Minibinder mutations against a Rossellomorea glycolipid-binding domain-containing protein

The starting design was a 65-residue helical minibinder, set against a glycolipid-binding domain-containing protein from Rossellomorea. All structures and outcomes here were computed, with the interfaces scored on predicted models rather than measured.

Target: MIRWKNQREETEELSLTEKDGCITIQSTVHHSATEIRYSLELDRSWTFRKGSIRIGDRSLTLHADGSGSWSDGEHGPIEELTGAIDIDISCTPFTNSLPINRMEWVQGRTVSMDVVYLSVPDLTFRKVNQHYTLLRDSNGIREFCYQSPTYESSIFVDREGLVVDYPGLFLRI

Starting binder: MDLFELAMRIKDGTLTKEEARQTFKEMGERLTQQLAENPGDEEIQKKLRLFKGLVRRNAHFVFNQ

Predicted starting complex, target first:
Amino acid sequence: MIRWKNQREETEELSLTEKDGCITIQSTVHHSATEIRYSLELDRSWTFRKGSIRIGDRSLTLHADGSGSWSDGEHGPIEELTGAIDIDISCTPFTNSLPINRMEWVQGRTVSMDVVYLSVPDLTFRKVNQHYTLLRDSNGIREFCYQSPTYESSIFVDREGLVVDYPGLFLRI
Amino acid sequence: MDLFELAMRIKDGTLTKEEARQTFKEMGERLTQQLAENPGDEEIQKKLRLFKGLVRRNAHFVFNQ
């Protein structure tokens, strides 16, 4: 069981299970008036294949083939998302681990990527270009610089590539 | 709007540049006044450090024309 809190002391509890080339995520995020539950299925390379998220009576399921094709099971292919590999879910630091664990990193090198950015609680999504740069790798902690069109921050991860500190947003507990 | 919501709305892209500038100004004035009134308060000092970090990291997105 992995746990984070945000700056408002709201918590997340996440379980990760690896078996037979599949990584399964189950998580519950406790906000003050609501509970968010999500699940992810990743392949053995940490590439997103399926995610479901529920908040109250609303839910969303997204599928990806791992090569840039996306769908939701209700409306067929989602062409605007074509080319994105990873998902970024706004209520959790967990999904930052997807590109971190999927790719190999050289200190000082910036990698540009398209991701599907999923905003919670609205359950809206769009393709966003993001940049990650490995800044430092020391004492079992890697520091990345994360950049989106509107936001920049350091993200610190442990040896498993799981976030320990996302300054001002999330902290491992 | 608290500091967490400000950071999240900047990250989500749900603030205009003008809204972000105004909020940075108002929050900075508020935190600075709170610290002046309570100079040893560790929670106010922490909030101000986080706020200054947020401003420093994101000024080029918010104030760049």

The binder sat on target strands and loops, mainly using helices 1 and 3. Its D2 and E5 formed salt bridges with target R8, while its F4 and M8 lay against target L169. Binder K11 reached in among target tyrosines to pair with D88, and helix 3 covered the target stretch from T150 to E152. Each mutant was made from, and compared with, the best design so far, the incumbent.

1. F to R at position 61, in helix 3, was predicted to be beneficial. The phenylalanine had only rested on target T150. Arginine kept that contact and also reached target E152 to form a salt bridge, so a long, positive side chain probably suited this acidic neighbour better. Elsewhere, binder A7 and L50 settled against target L169 and P167, respectively. This mutant became the incumbent.

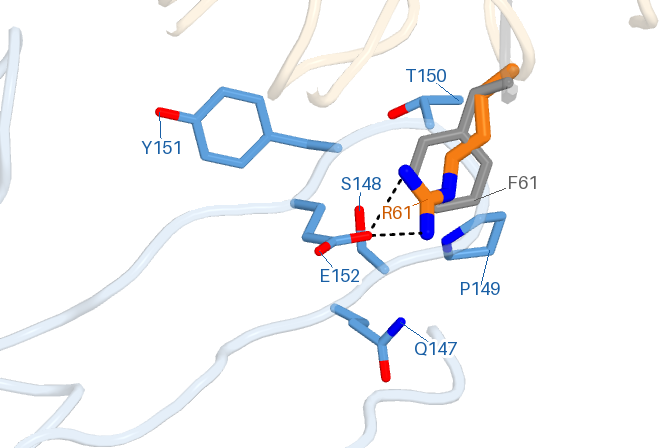
F to R at position 61 near target T150 and E152, with the old side chain gray, the new one orange and target residues blue. These views use one predicted model apiece and draw its polar contacts as dashes; a bond that most other predictions lack is treated as absent in the text.

2. K to E at position 11 (helix 1), with L to A at position 54 (helix 3), was predicted to weaken binding greatly. The mutant could not be docked reliably, so its contacts were unknown. Binder K11 had paired with target D88, and a glutamate there would put two negative charges together. That seemed the likelier problem, since binder L54 had only grazed target Y151, but the mutations were not separated.

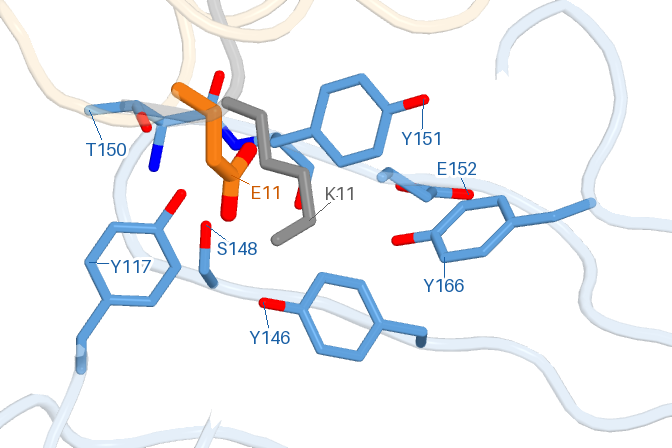
K to E at position 11, overlaid on the incumbent's pose, with target Y117, Y146, Y151 and Y166.

3. With K to I at position 11 alone, predicted affinity was much lower. Isoleucine still lay against target Y117 and Y151 and picked up L169, but it lost the D88 salt bridge, the hydrogen bond to Y117 and the packing with Y146 and Y166. Grease alone was apparently not enough. Lysine offers both a long carbon chain to lie along aromatic rings and a charged tip for the aspartate.

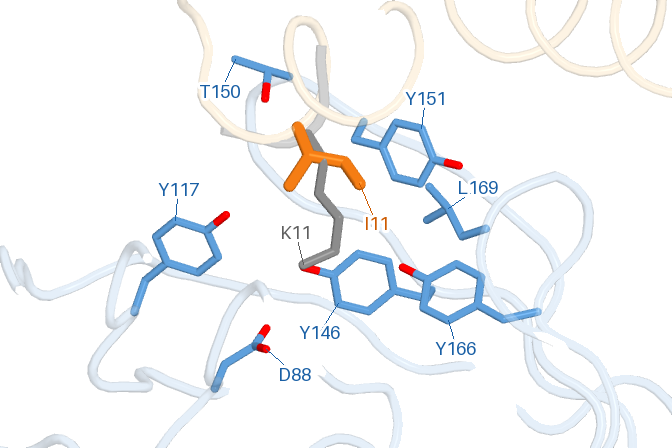
K to I at position 11, with target D88, Y117, Y146, Y151 and Y166.

4. R to E at position 61 was predicted to be strongly deleterious. The salt bridge to target E152 disappeared, and the glutamate only brushed target P149 and T150. Repulsion from E152 was a plausible cause. Arginine had now outscored both a neutral ring and an acid here, pointing to a preference for positive charge.

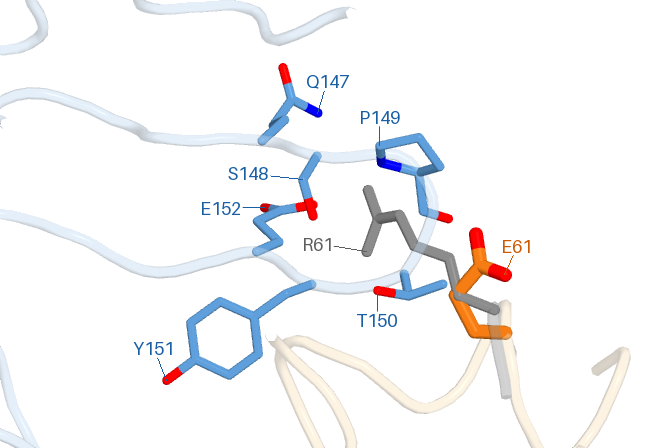
R to E at position 61, with target P149, T150 and E152.

5. A to P at position 7, in helix 1, was inferior by the score. Proline kept the alanine's contact with target L169 and added Y151, but binder K11 lost its hydrogen bond to target Y117. Proline has no backbone NH to donate within a helix, so it may have distorted the segment that positioned the lysine.

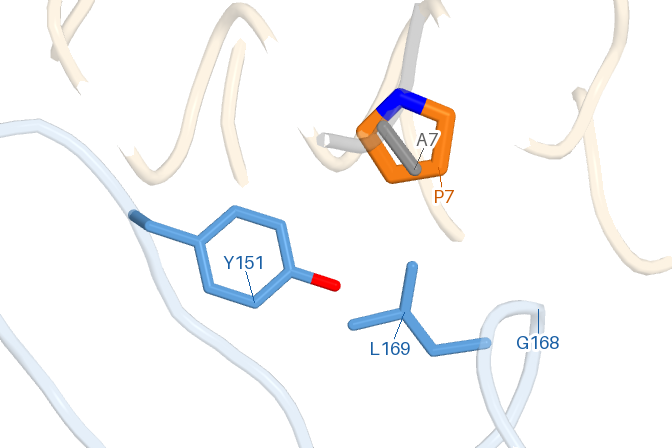
A to P at position 7, with target Y151, G168 and L169.

6. F to Q at position 4, also in helix 1, was predicted to be neutral. The phenylalanine had lain across target N6, Q7, R8 and L169. Glutamine let go of L169 but kept the others and hydrogen-bonded to the backbone of Q7, perhaps an even trade. A ring was evidently not essential on this largely polar patch. The incumbent stayed, with F4.

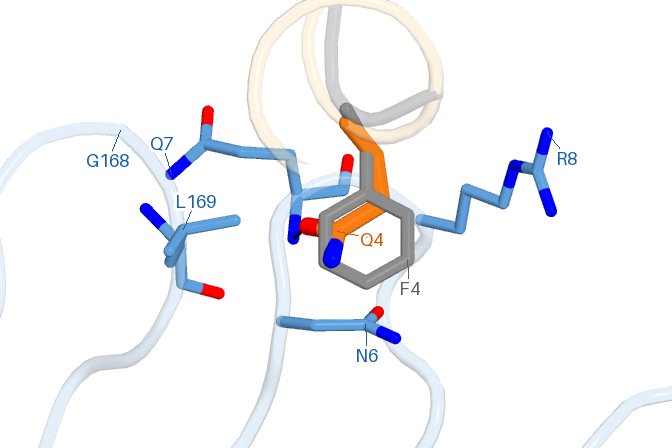
F to Q at position 4, with target N6, Q7, R8 and L169.

7. D to G at position 2, A to G at position 7, G to D at position 13 and R to F at position 57 together gave a far lower predicted affinity. In the binder's loops, G2 lost the salt bridge to target R8, and D13 leaned on target T150. Binder G7 retained only a faint touch on target L169, whereas F57 in helix 3 spread over target T150, Y151 and E152. The lost charge pair and a helix loosened by glycine may have outweighed the new packing, though no single mutation could be blamed.

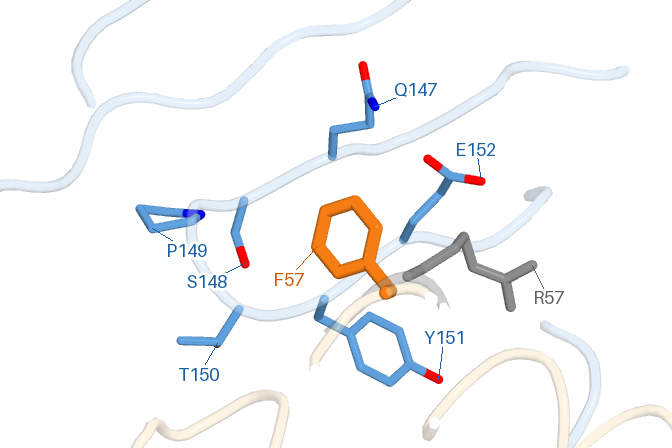
R to F at position 57, with the old binder overlaid on the new pose, near target T150, Y151 and E152.

8. The combination of I to E at position 10, L to V at position 54, R to M at position 57 and R to E at position 61 was far inferior by the score. No trustworthy pose emerged. Binder I10, in helix 1, had packed against target Y151, a job poorly suited to a charged group, while binder L54 and R57 had made only marginal contact. The glutamate at position 61 had already been very costly alone, so this said little about the other mutations.

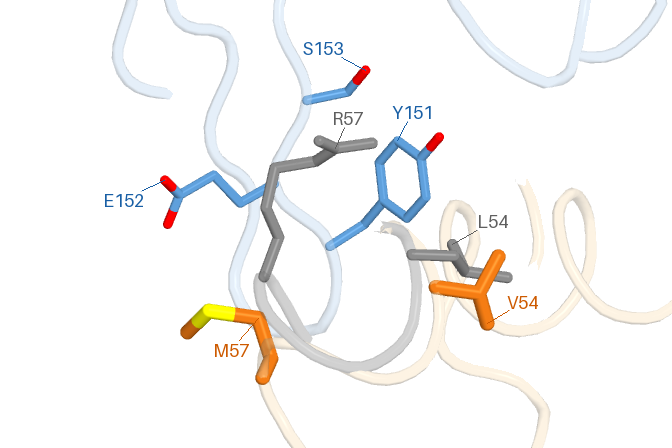
R to M at position 57 and L to V at position 54, overlaid on the incumbent's pose, with target Y151, E152 and S153.

9. K to F at position 47, L to K at position 54, R to Y at position 57 and R to S at position 61, all in helix 3, were predicted to weaken binding sharply. This mutant's placement was also too uncertain to read contacts from. The first three positions had touched the target lightly or not at all. Serine could not replace the arginine's salt bridge to target E152, which made it a reasonable but unproven suspect.

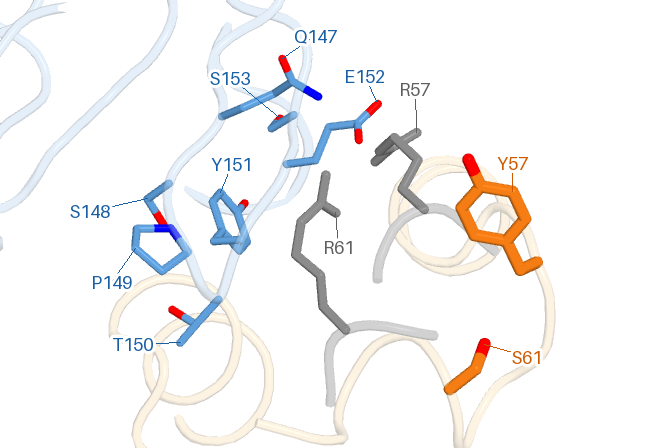
R to S at position 61 and R to Y at position 57, overlaid on the incumbent's pose, with target T150, Y151, E152 and S153.

10. I to V at position 10, with G to K at position 13, was predicted to be highly deleterious. Valine still packed against target Y151, but the backbone hydrogen bond to target T150 was gone, and the new lysine lay against T150 instead. Binder K11 also lost its salt bridge to target D88. Either the shorter side chain or the loss of a flexible loop glycine could have shifted the end of helix 1.

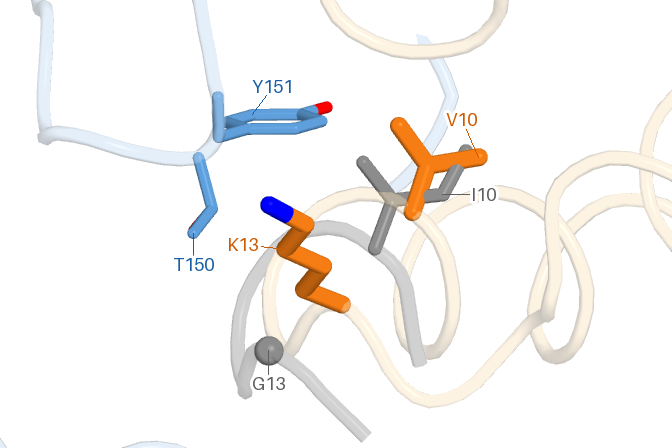
I to V at position 10 and G to K at position 13, with target T150 and Y151.

11. For F to S at position 4, predicted affinity fell steeply. Serine touched only target Q7, leaving N6, R8 and L169 behind, and new packing by binder M8 on target F170 and binder R61 on target Y151 did not compensate. Since glutamine had been tolerated, the trouble was probably serine's short reach rather than its polarity.

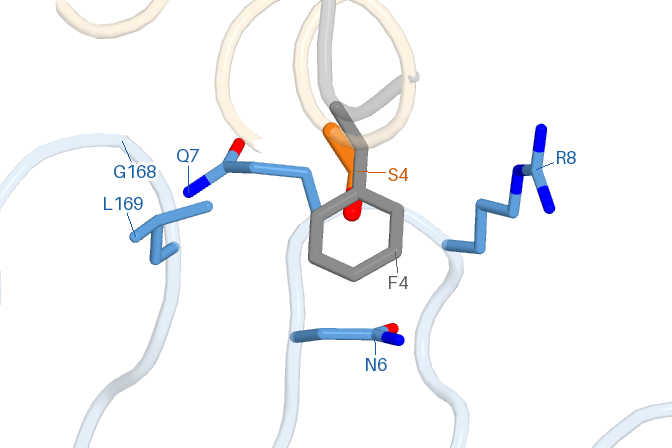
F to S at position 4, with target N6, Q7, R8 and L169.

12. F to Y at position 4, I to S at position 10, K to Q at position 47 and L to I at position 50 were jointly predicted to weaken binding. Binder Y4 and S10 kept their predecessors' partners, and position 47 stayed off the target. The clearest loss was in helix 3, where L50 had packed against target P167 and G168 but isoleucine only skimmed G168 and Q7. That loss, or serine's smaller surface against target Y151, may have outweighed the new contacts made by binder L54 and R61.

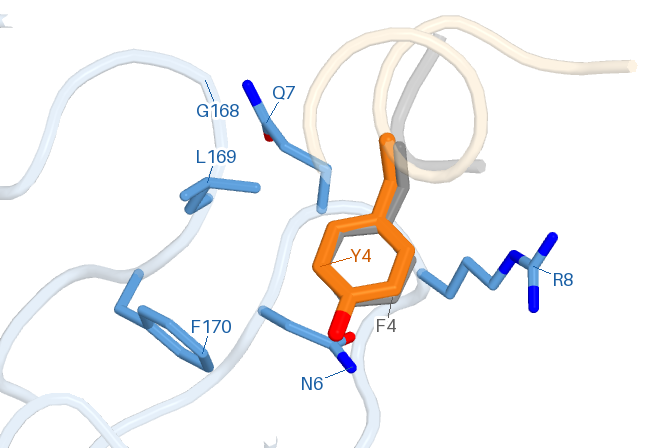
F to Y at position 4, with target N6, Q7, R8 and L169.

13. A to N at position 7, with A to T at position 20, was predicted to strengthen binding. Asparagine kept the contact with target L169 and both packed against and hydrogen-bonded to target Y151, something alanine's methyl group could not match. Position 20, in helix 2, made no lasting target contact before or after. The asparagine was therefore the likelier contributor, although it was not tested alone. Both mutations entered the incumbent.

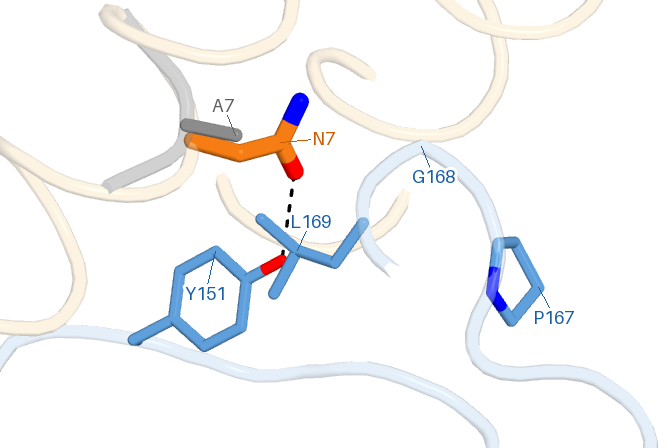
A to N at position 7, with target Y151, G168 and L169.

14. D to T at position 2, with N to Y at position 7, was much inferior by the score. Threonine gave up the salt bridge to target R8. Tyrosine lay against target Y151, G168 and L169 but lost the hydrogen bond to Y151, and binder K11, L50 and R57 each lost some packing. The bulky ring may have nudged the binder out of place, though its effect could not be separated from that of the missing charge.

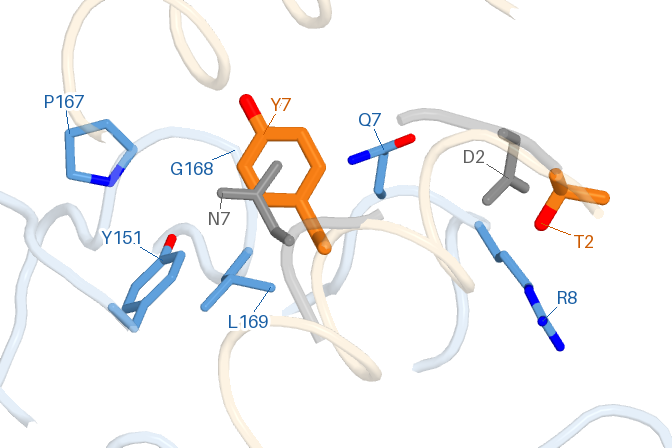
N to Y at position 7 and D to T at position 2, with target R8, Y151, G168 and L169.

15. With F to H at position 4, predicted affinity was lower. Histidine touched the same target residues, N6, Q7, R8 and L169, and binder K11 even gained a hydrogen bond to target Y166. The contacts did not explain the decline.

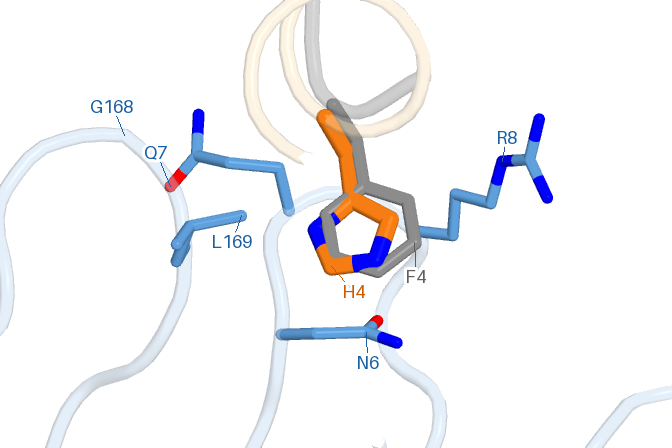
F to H at position 4, with target N6, Q7, R8 and L169.

16. F to Y at position 4, I to M at position 10, R to M at position 57 and N to S at position 64 were predicted to be beneficial as a set. Binder Y4 kept the phenylalanine's partners, M10 stayed on target T150 and Y151, M57 stayed on target E152 and S153, and S64 sat in a loop without steady target contact. The gains came elsewhere, with binder N7, K11 and L54 packing against target G168, Y117 and Y151, respectively. Flexible methionines may have let the helices seat more closely, but no mutation could be credited alone. All four were carried forward.

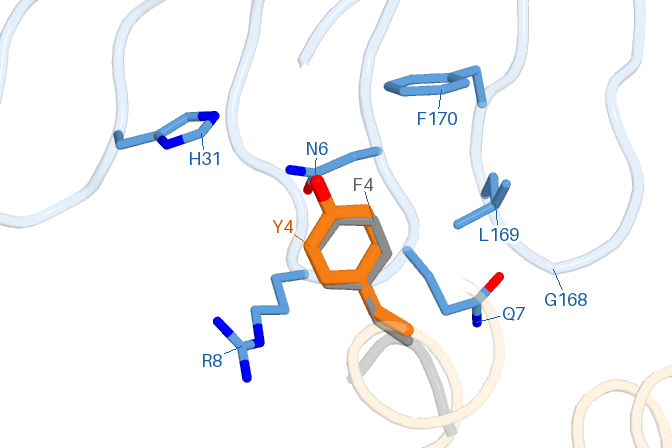
F to Y at position 4, with target N6, Q7, R8, H31 and L169.

17. D to H at position 2, Y to H at position 4, N to D at position 7 and D to T at position 12 were predicted to weaken binding severely. The model gave no dependable pose. The replaced binder residues had supplied a salt bridge to target R8 (D2), packing from target N6 to R8 (Y4), and hydrogen bonds to target Y151 (N7) and Y117 (D12). Disturbing so much in and around helix 1 probably added up, and the incumbent stayed.

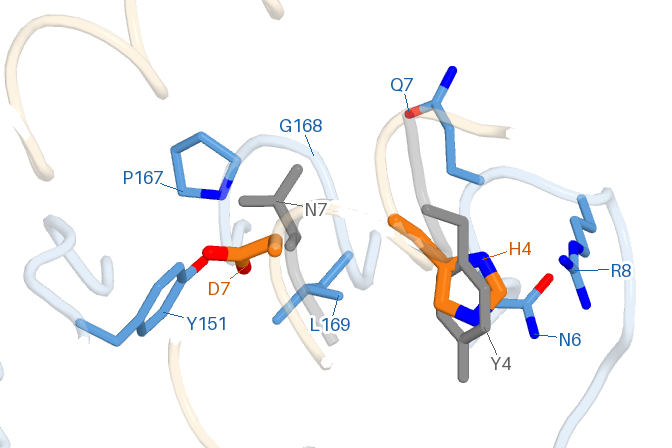
Y to H at position 4 and N to D at position 7, overlaid on the incumbent's pose, with target Q7, R8, Y151 and L169.

The best design overall was mutant 16, far superior to the start by the score and with a confidently predicted interface. It differed from the start at binder Y4, N7, M10, T20, M57, R61 and S64.

Final binder: MDLYELNMRMKDGTLTKEETRQTFKEMGERLTQQLAENPGDEEIQKKLRLFKGLVRMNAHRVFSQ

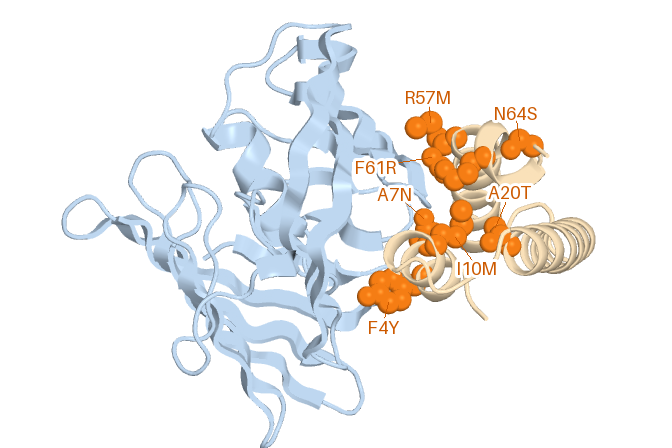
The final complex, with the target pale blue, the binder pale orange and the side chains that differ from the start as orange spheres.

The predictions favored, above all, lysine at binder position 11, pairing with target D88 among the tyrosines, and arginine at position 61, pairing with target E152. Position 4 needed enough reach to cover target N6 to R8: phenylalanine and glutamine scored alike, and the best design had tyrosine. With less certainty, because the mutations came in groups, they favored an acid at position 2 for target R8, asparagine at 7 and methionine at 10 for target Y151, and leucine at 50 for target P167 and G168. Binder E5, M8, D12 and N58 also contributed contacts, but none was varied alone.

The predictions argued against isoleucine at binder position 11, glutamate at 61, serine or histidine at 4, and proline at 7. An acid at 11, a bulky ring at 7 and replacements for G13 appeared only in combinations, all of which scored far lower. Overall, this target's modelled preference was for long side chains that matched its charges while packing around Y151 and L169.